Editing a minibinder against a Flavobacterium DUF4468 protein

The starting design is a 69-residue, three-helix minibinder, and its target is a DUF4468 domain-containing protein from Flavobacterium.

Target: MKKYLLFLVFITLNSFAQNHHFKAERKEVFWQMAFKTSETDVPNLIDKNHTKITVNKEDNTGKGASLNCDCKGGGWYFEQSFDLSFSIELSEGKYQVTVYNIIFDGESEDNNNNRLENYVLRLGQNVFHPTEKNLKNLMCLETYFIKLFKTPAAESTEW

Starting binder: SLSFEELEEMFYAFLEQYIARAERNGEDVEEARQDAANKLQFYRSMNEDKRLEFLEEMLEEMEEFFAQQ

A model of the two together, with the target as the first chain:
């Protein structure tokens, strides 16, 4: 069997299976997903979808505060509420959401170190921990983000 | 399996050797120090009953790091 073909299959499977729609650049984690929709005022629909989400409609950015995902049996950090920032990029017939600055409320009052990066990335790298537990935690968080940002008529377009 | 004390000692050694590796390799040592300091501060800020879970999640990374030394 050709080594090149085995190598390509291994890389492809790892790219799809391990991080869902989470990405890391410059040691910062973000989540990014595109949706197709016929709806015409996506930022307003997102703003109305959850009471803890606020959209600035002048620049299509927003924040979520004191959010709780329903991630039973997930990582210990899901026992805490979290804050996030996001942006919405609009184009014809679709929109893309980028979620960043995901910060969990720690048991201490100093939340500066409770960034998602500290839980899910290897030290000093743009590489996620490849453990089954970490992958399940990221999937649960993605499922929650889809609930926050998928408008009623939208369909996910990302693989 | 490793005890909490053994995992914690391994974690401190990992942070120290991470910095030392950057120095040996001619990499940005100050960045490596900041990486290690941030991770240590994060570890120290967490609830003590959660530290064992964190260390267990770190174990695969630490073992891979030491195997490459």
């Amino acid at each position: 069997m050709k080594k090149y073909l085995l190598f390509l299959v291994f890389i492809t499977l790892n790219s799809f299976a391990q991080n869902h729609h989470f990405k890391a650049e410059r040691k910062e984690v973000f989540w990014q997903m595109a949706f197709k929709t016929s709806e015409t005022d996506v930022p307003n629909l997102i703003d109305k979808n959850h009471t803890k989400i606020t959209v600035n409609k002048e620049d299509n950015t927003g924040k979520g505060a004191s959010l709780n995902c329903d991630c039973k049996g997930g990582g210990w950090y899901f026992e805490q509420s979290f804050d996030l920032s996001f942006s919405i990029e609009l184009s014809e017939g679709k929109y893309q959401v980028t979620v960043y600055n995901i910060i969990f409320d720690g048991e201490s009052e100093d939340n500066n170190n409770n960034r998602l990066e500290n839980y899910v990335l290897r030290l000093g790298q743009n590489v996620f921990h490849p453990t089954e537990k970490n992958l399940k935690n990221l999937m649960c968080l993605e499922t929650y983000f889809i609930k926050l940002f998928k408008t009623p008529a939208a369909e996910s377009t990302e693989w | 399996s490793l005890s909490f004390e053994e995992l914690e000692e391994m974690f401190y050694a990992f942070l120290e050797q991470y910095i030392a590796r950057a120095e040996r390799n001619g990499e940005d040592v100050e960045e490596a120090r900041q990486d290690a300091a941030n991770k240590l501060q994060f570890y120290r800020s967490m609830n003590e009953d959660k530290r064992l879970e964190f260390l267990e999640e770190m174990l695969e990374e630490m073992e891979e790091f030491f195997a490459q030394q």

The binder's first helix rests Phe14 and Tyr18 on the target's Leu123. Its second runs from the target's Lys27 to Asn113, Asn118 and Tyr119, and its third from the target's Trp76 to a loop holding Arg122 and His129. Every structure and outcome here is computed, and none is a laboratory measurement. Each step edits the binder and is compared with the running best, initially this design.

Problem 1. In helix 2, Glu31 forms a salt bridge with the target's Lys27. In helix 3, Lys50 lies against the target's Trp76 and pairs with Glu79. What do Glu31Ile and Lys50Leu do to predicted affinity?

Solution. They leave it about unchanged, and neither is kept. Ile31 only grazes Lys27, while Leu50 still meets Trp76. Both salt bridges go, suggesting that neither is essential.

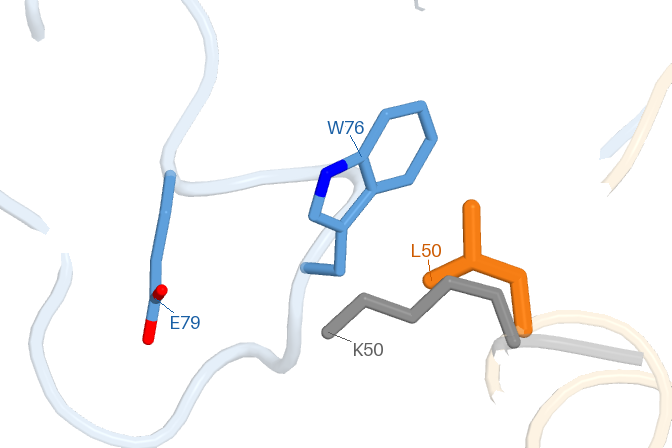
Lys50Leu beside the target's Trp76 and Glu79, with the old side chain gray, the new one orange and target residues blue. In every panel, a dashed line is a polar contact in that particular model; a bond that most other predictions lack is treated as absent in the text.

Problem 2. In helix 3, Glu61 touches the target's Arg122 and His129 and hydrogen-bonds to the Leu123 backbone, while Glu64 pairs with Arg122. Are Glu61Arg and Glu64Asn good or bad for predicted binding?

Solution. Very bad, and both are dropped. The binder can no longer be placed reliably. Removing two acids and adding a positive charge near Arg122 may cause repulsion, though this step cannot separate the edits.

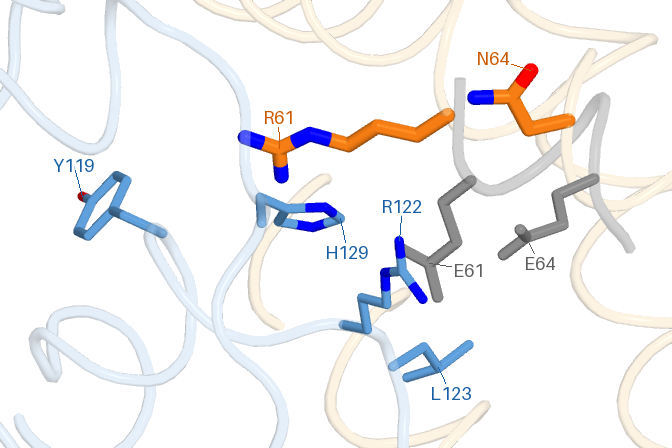
Glu61Arg and Glu64Asn with the target's Tyr119, Arg122, Leu123 and His129.

Problem 3. Gln41, in helix 2, rests against the target's Asn113. Could Gln41Thr boost predicted binding?

Solution. No, it likely stays level, so Gln41 remains. Threonine also reaches Asn113, so a shorter polar side chain seems sufficient.

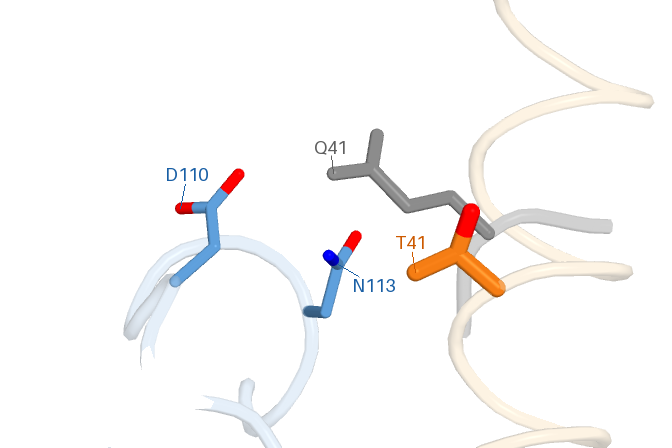
Gln41Thr near the target's Asp110 and Asn113.

Problem 4. Glu64 makes a salt bridge with the target's Arg122. Would Glu64Gln make the modelled binding worse or better?

Solution. Neither, and the edit is set aside. Gln64 hydrogen-bonds to Arg122, and this neutral contact apparently serves about as well as the charged one.

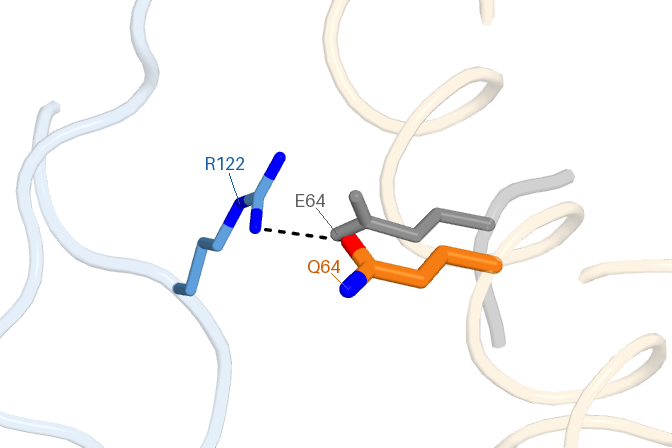
Glu64Gln beside the target's Arg122.

Problem 5. Glu60, in helix 3, pairs with the target's Arg122 and touches Pro130. Is Glu60Pro a favourable change in the prediction?

Solution. It is roughly neutral, and Glu60 stays. The proline has no lasting contact with the target. Proline also tends to disrupt helices, so this tolerance suggests the interface depends little on position 60.

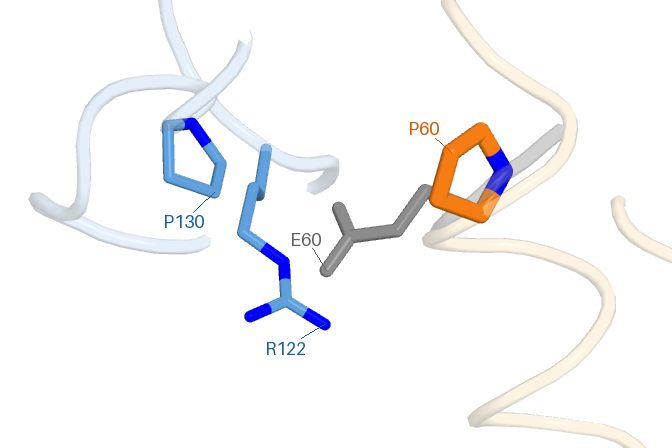
Glu60Pro with the target's Arg122 and Pro130.

Problem 6. In helix 2, Ala36 just brushes the target's Leu123, and Ser45 its Ser108. Is the variant with Ala36Phe and Ser45Thr predicted to bind more strongly?

Solution. No, it appears comparable and is not kept. Phe36 finds no consistent partner, Thr45 settles against Ser108, and the binder's Glu31 adds packing with Lys27. These gains are probably too peripheral to matter.

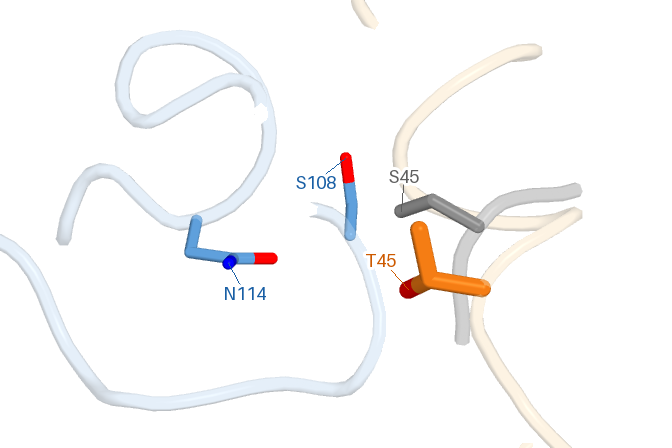
Ser45Thr near the target's Ser108 and Asn114.

Problem 7. Met46, in the loop between helices 2 and 3, leans on the target's Trp76. Phe54, in helix 3, lightly touches the target's Asn118. What do Met46Pro and Phe54Lys do to predicted affinity?

Solution. They lower it sharply and are discarded. No dependable binding position emerges. Proline may distort the loop, or lysine may upset hydrophobic packing within the binder; either edit could be responsible.

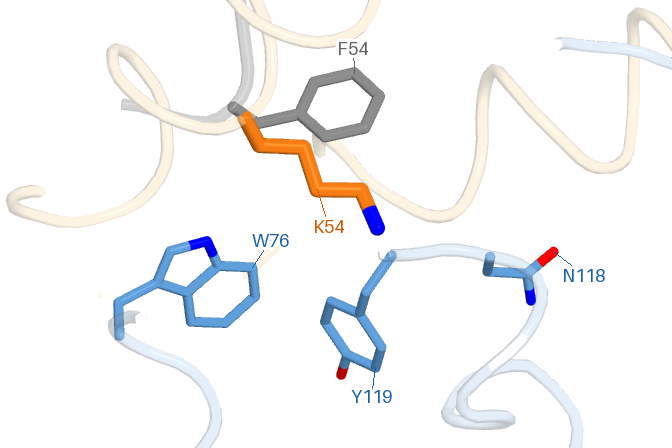
Phe54Lys, laid onto the earlier design's pose, with the target's Trp76, Asn118 and Tyr119.

Problem 8. Lys50 lies against the target's Trp76 and pairs with Glu79. Is Lys50His good or bad for predicted binding?

Solution. Good, and this variant becomes the running best. His50 keeps Trp76, gives up Glu79, and both touches and hydrogen-bonds to the target's Glu107. The binder's Asn47 gains a backbone hydrogen bond to Glu107, and Ser45 meets Ser108. Histidine probably suits this spot because its ring offers both a flat face and a hydrogen-bond donor, which leucine lacks.

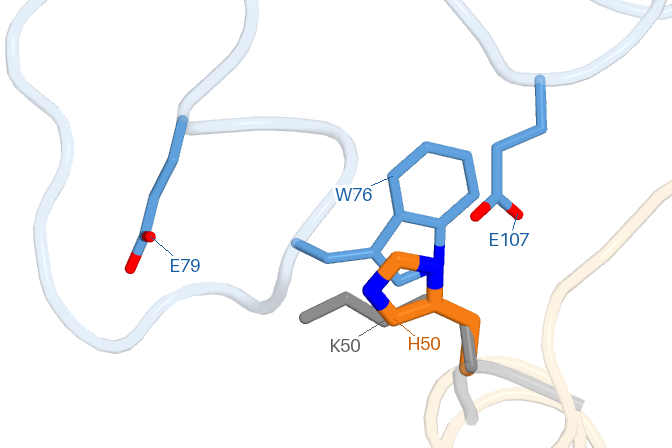
Lys50His among the target's Trp76, Glu79 and Glu107.

Problem 9. Glu53, in helix 3, now sits on the target's Gly75 and hydrogen-bonds to the Trp76 backbone. Could Glu53Lys boost predicted binding?

Solution. No, it likely holds level, and Glu53 stays. Lys53 lies against Trp76, while the binder's His50 loses its packing with Glu107 and its Glu57 leaves Thr131. The new contact may offset these losses.

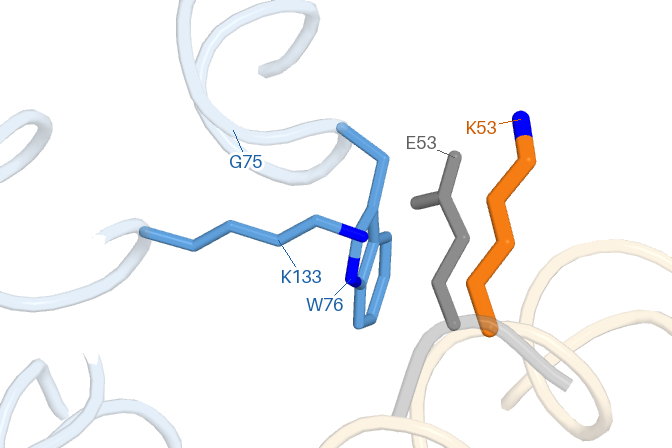
Glu53Lys with the target's Gly75, Trp76 and Lys133.

Problem 10. Asn47, in the binder's loop, holds the target's Glu107 through packing and hydrogen bonds. Glu60 now only skims the target's Arg122, Pro130 and Thr131. Would Asn47Tyr with Glu60Ile make the modelled binding worse or better?

Solution. Much worse, so neither is retained. The placement of the binder becomes uncertain. Since position 60 tolerated proline earlier, a bulky tyrosine disturbing the Glu107 contacts is the likelier cause, though it is not tested alone.

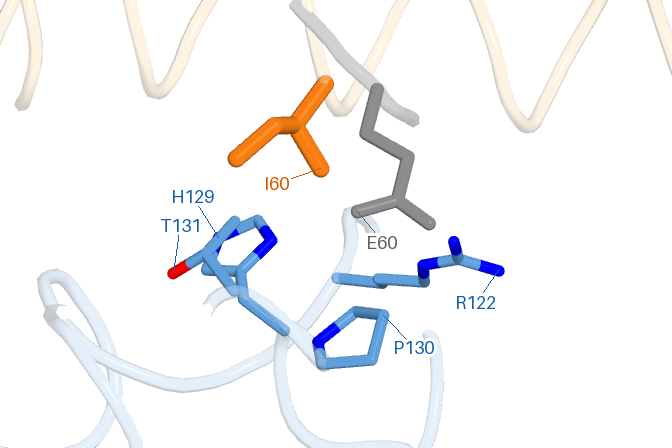
Glu60Ile, laid onto the earlier design's pose, with the target's Arg122, His129, Pro130 and Thr131.

Problem 11. Ser45 rests on the target's Ser108. Is Ser45Lys a favourable change in the prediction?

Solution. It is about neutral and is left out. Lys45 merely brushes the target's Ser108, Asp110 and Asn113, and the binder's Glu57 loses its packing with Thr131. No salt bridge forms with Asp110, which may be why the charge adds nothing.

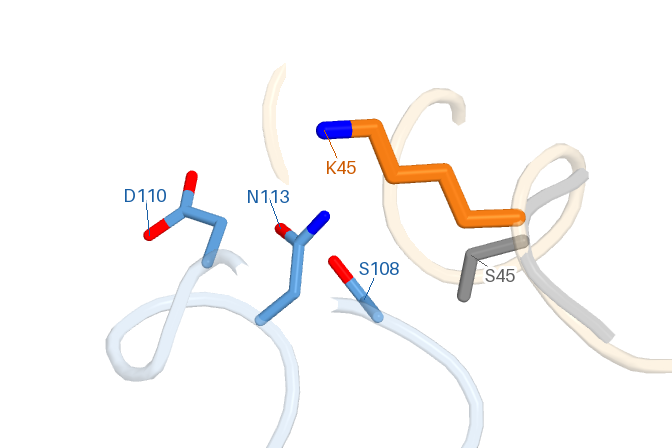
Ser45Lys near the target's Ser108, Asp110 and Asn113.

Problem 12. Glu61 touches the target's Arg122 and His129 and hydrogen-bonds to the Leu123 backbone. Is the Glu61Lys variant predicted to bind more strongly?

Solution. No, it appears to bind far more weakly and is dropped. Lys61 hydrogen-bonds to the target's Tyr119 backbone and touches His129 and Thr131, leaving Arg122 and Leu123. The binder's Glu57 shifts from Thr131 to Lys133, and its Ser45 from Ser108 to Asn113. Lysine cannot accept a hydrogen bond from a backbone amide and may repel Arg122, reasoning that also fits the arginine in step 2.

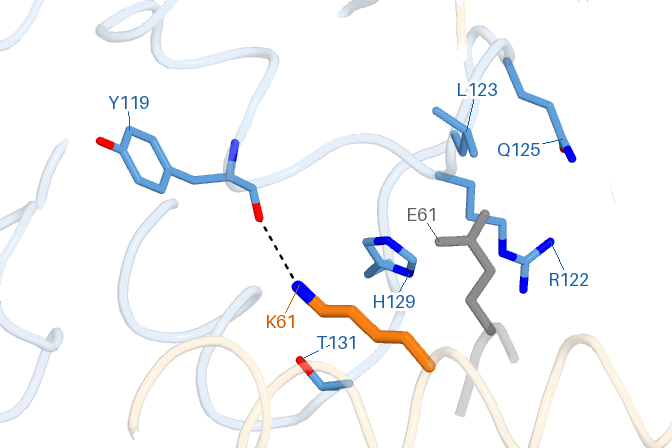
Glu61Lys with the target's Tyr119, Arg122, Leu123, His129 and Thr131.

Problem 13. Phe42, in helix 2, covers the target's Asn113, Asn118 and Tyr119. What does Phe42Asp do to predicted affinity?

Solution. It lowers it, and the edit is not kept. Asp42 touches and hydrogen-bonds to Asn118 alone, while the binder's Gln41 loses Asn113 and its Ser45 loses Ser108. One hydrogen bond probably cannot repay the lost packing and the cost of shielding a charge from water.

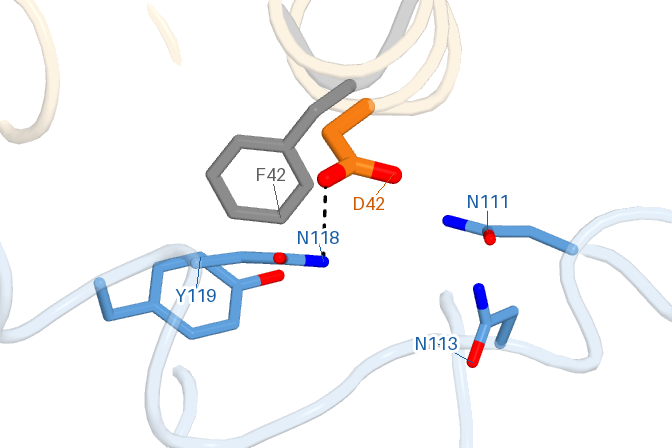
Phe42Asp with the target's Asn113, Asn118 and Tyr119.

Problem 14. Phe42 covers those same three target residues, and Glu57, in helix 3, touches and hydrogen-bonds to the target's Thr131. Are Phe42Val and Glu57Asp good or bad for predicted binding?

Solution. Good, and both join His50 in the running best. Val42 keeps Asn113 and Asn118, and Asp57 forms a salt bridge with the target's Lys133. The binder's Gln41 gains hydrogen bonds to Asp110 and Asn113, and Ser45 moves from Ser108 to Asn113. The smaller valine may let helix 2 settle closer, and the charge pair may help, but neither edit can be credited alone.

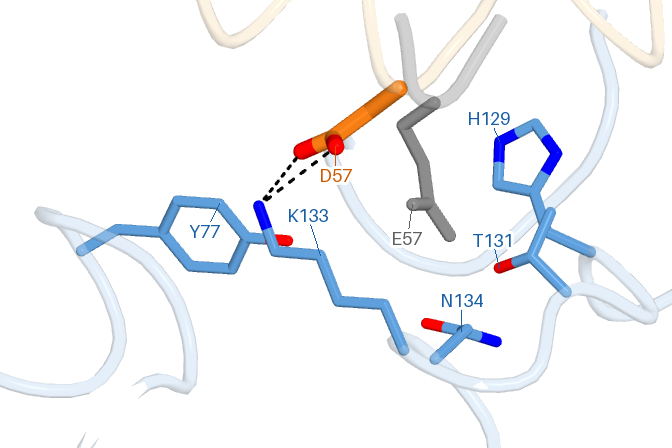
Glu57Asp with the target's Tyr77, Thr131, Lys133 and Asn134.

Problem 15. Val42 sits against the target's Asn113 and Asn118. Could Val42His boost predicted binding?

Solution. No, it likely reduces binding, so valine stays. His42 hydrogen-bonds to the Asn113 backbone and touches Asn118 and Tyr119. However, the binder's Met46 and Phe54 lose their contacts with Tyr119, and Gln41 its hydrogen bond to Asn113. Together with the aspartate result, this suggests position 42 prefers a nonpolar side chain.

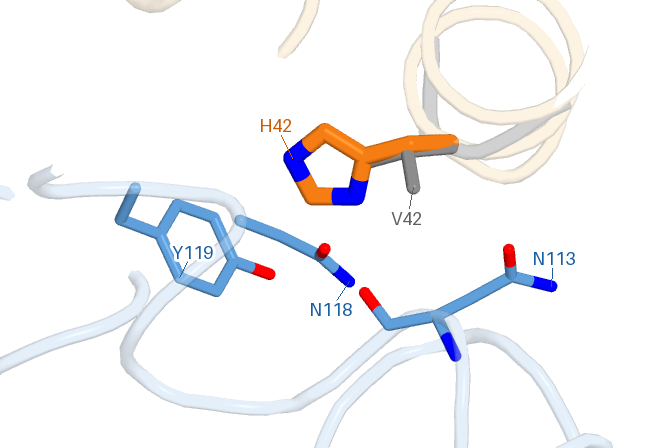
Val42His with the target's Asn113, Asn118 and Tyr119.

Problem 16. Asp35, in helix 2, pairs with the target's Lys27 and touches Gly124, while His50 engages the target's Trp76 and Glu107. Would Asp35Gln with His50Glu make the modelled binding worse or better?

Solution. Far worse, and both are discarded. Gln35 keeps only Gly124, and Glu50 only Trp76. The binder's Gln41 loses Asp110, and Val42 and Ser45 lose Asn113, although Lys39, Val42 and Glu53 gain contacts with the target's Leu121, Tyr119 and Lys133, respectively. Glu50 may be repelled by the target's Glu79 and Glu107, but the lost Lys27 salt bridge could also contribute.

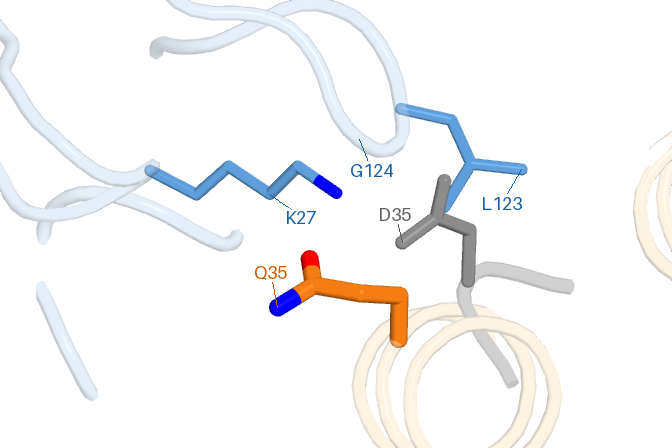
Asp35Gln with the target's Lys27, Leu123 and Gly124.

The best design overall comes from step 14 and carries Phe42Val, Lys50His and Glu57Asp. It is predicted to bind far better than the starting design, with a confidently modelled interface.

Final binder: SLSFEELEEMFYAFLEQYIARAERNGEDVEEARQDAANKLQVYRSMNEDHRLEFLEDMLEEMEEFFAQQ

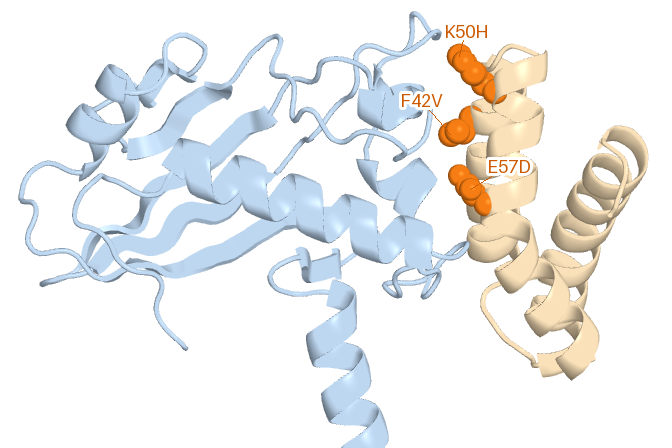
The whole final complex, with the target pale blue, the binder pale orange and side chains that differ from the start as orange spheres.

The predictions favor a binder with histidine at 50, bridging the target's Trp76 and Glu107, and glutamate at 61, beside the target's Arg122 and Leu123 backbone. They favor a nonpolar residue at binder position 42, with valine there and aspartate at 57, facing the target's Lys133, the best combination tried. The binder's Phe14, Tyr18 and Lys39 cover the target's Leu123 in both the starting and final designs, but their importance is untested.

Binder positions 41, 45, 53, 60 and 64 tolerate at least one substitution. The predictions argue against a positive charge at 61 and against aspartate or histidine at 42. With less certainty, because the evidence comes from paired edits, they favor keeping the binder's Asp35, Met46, Asn47 and Phe54 and avoiding an acid at 50.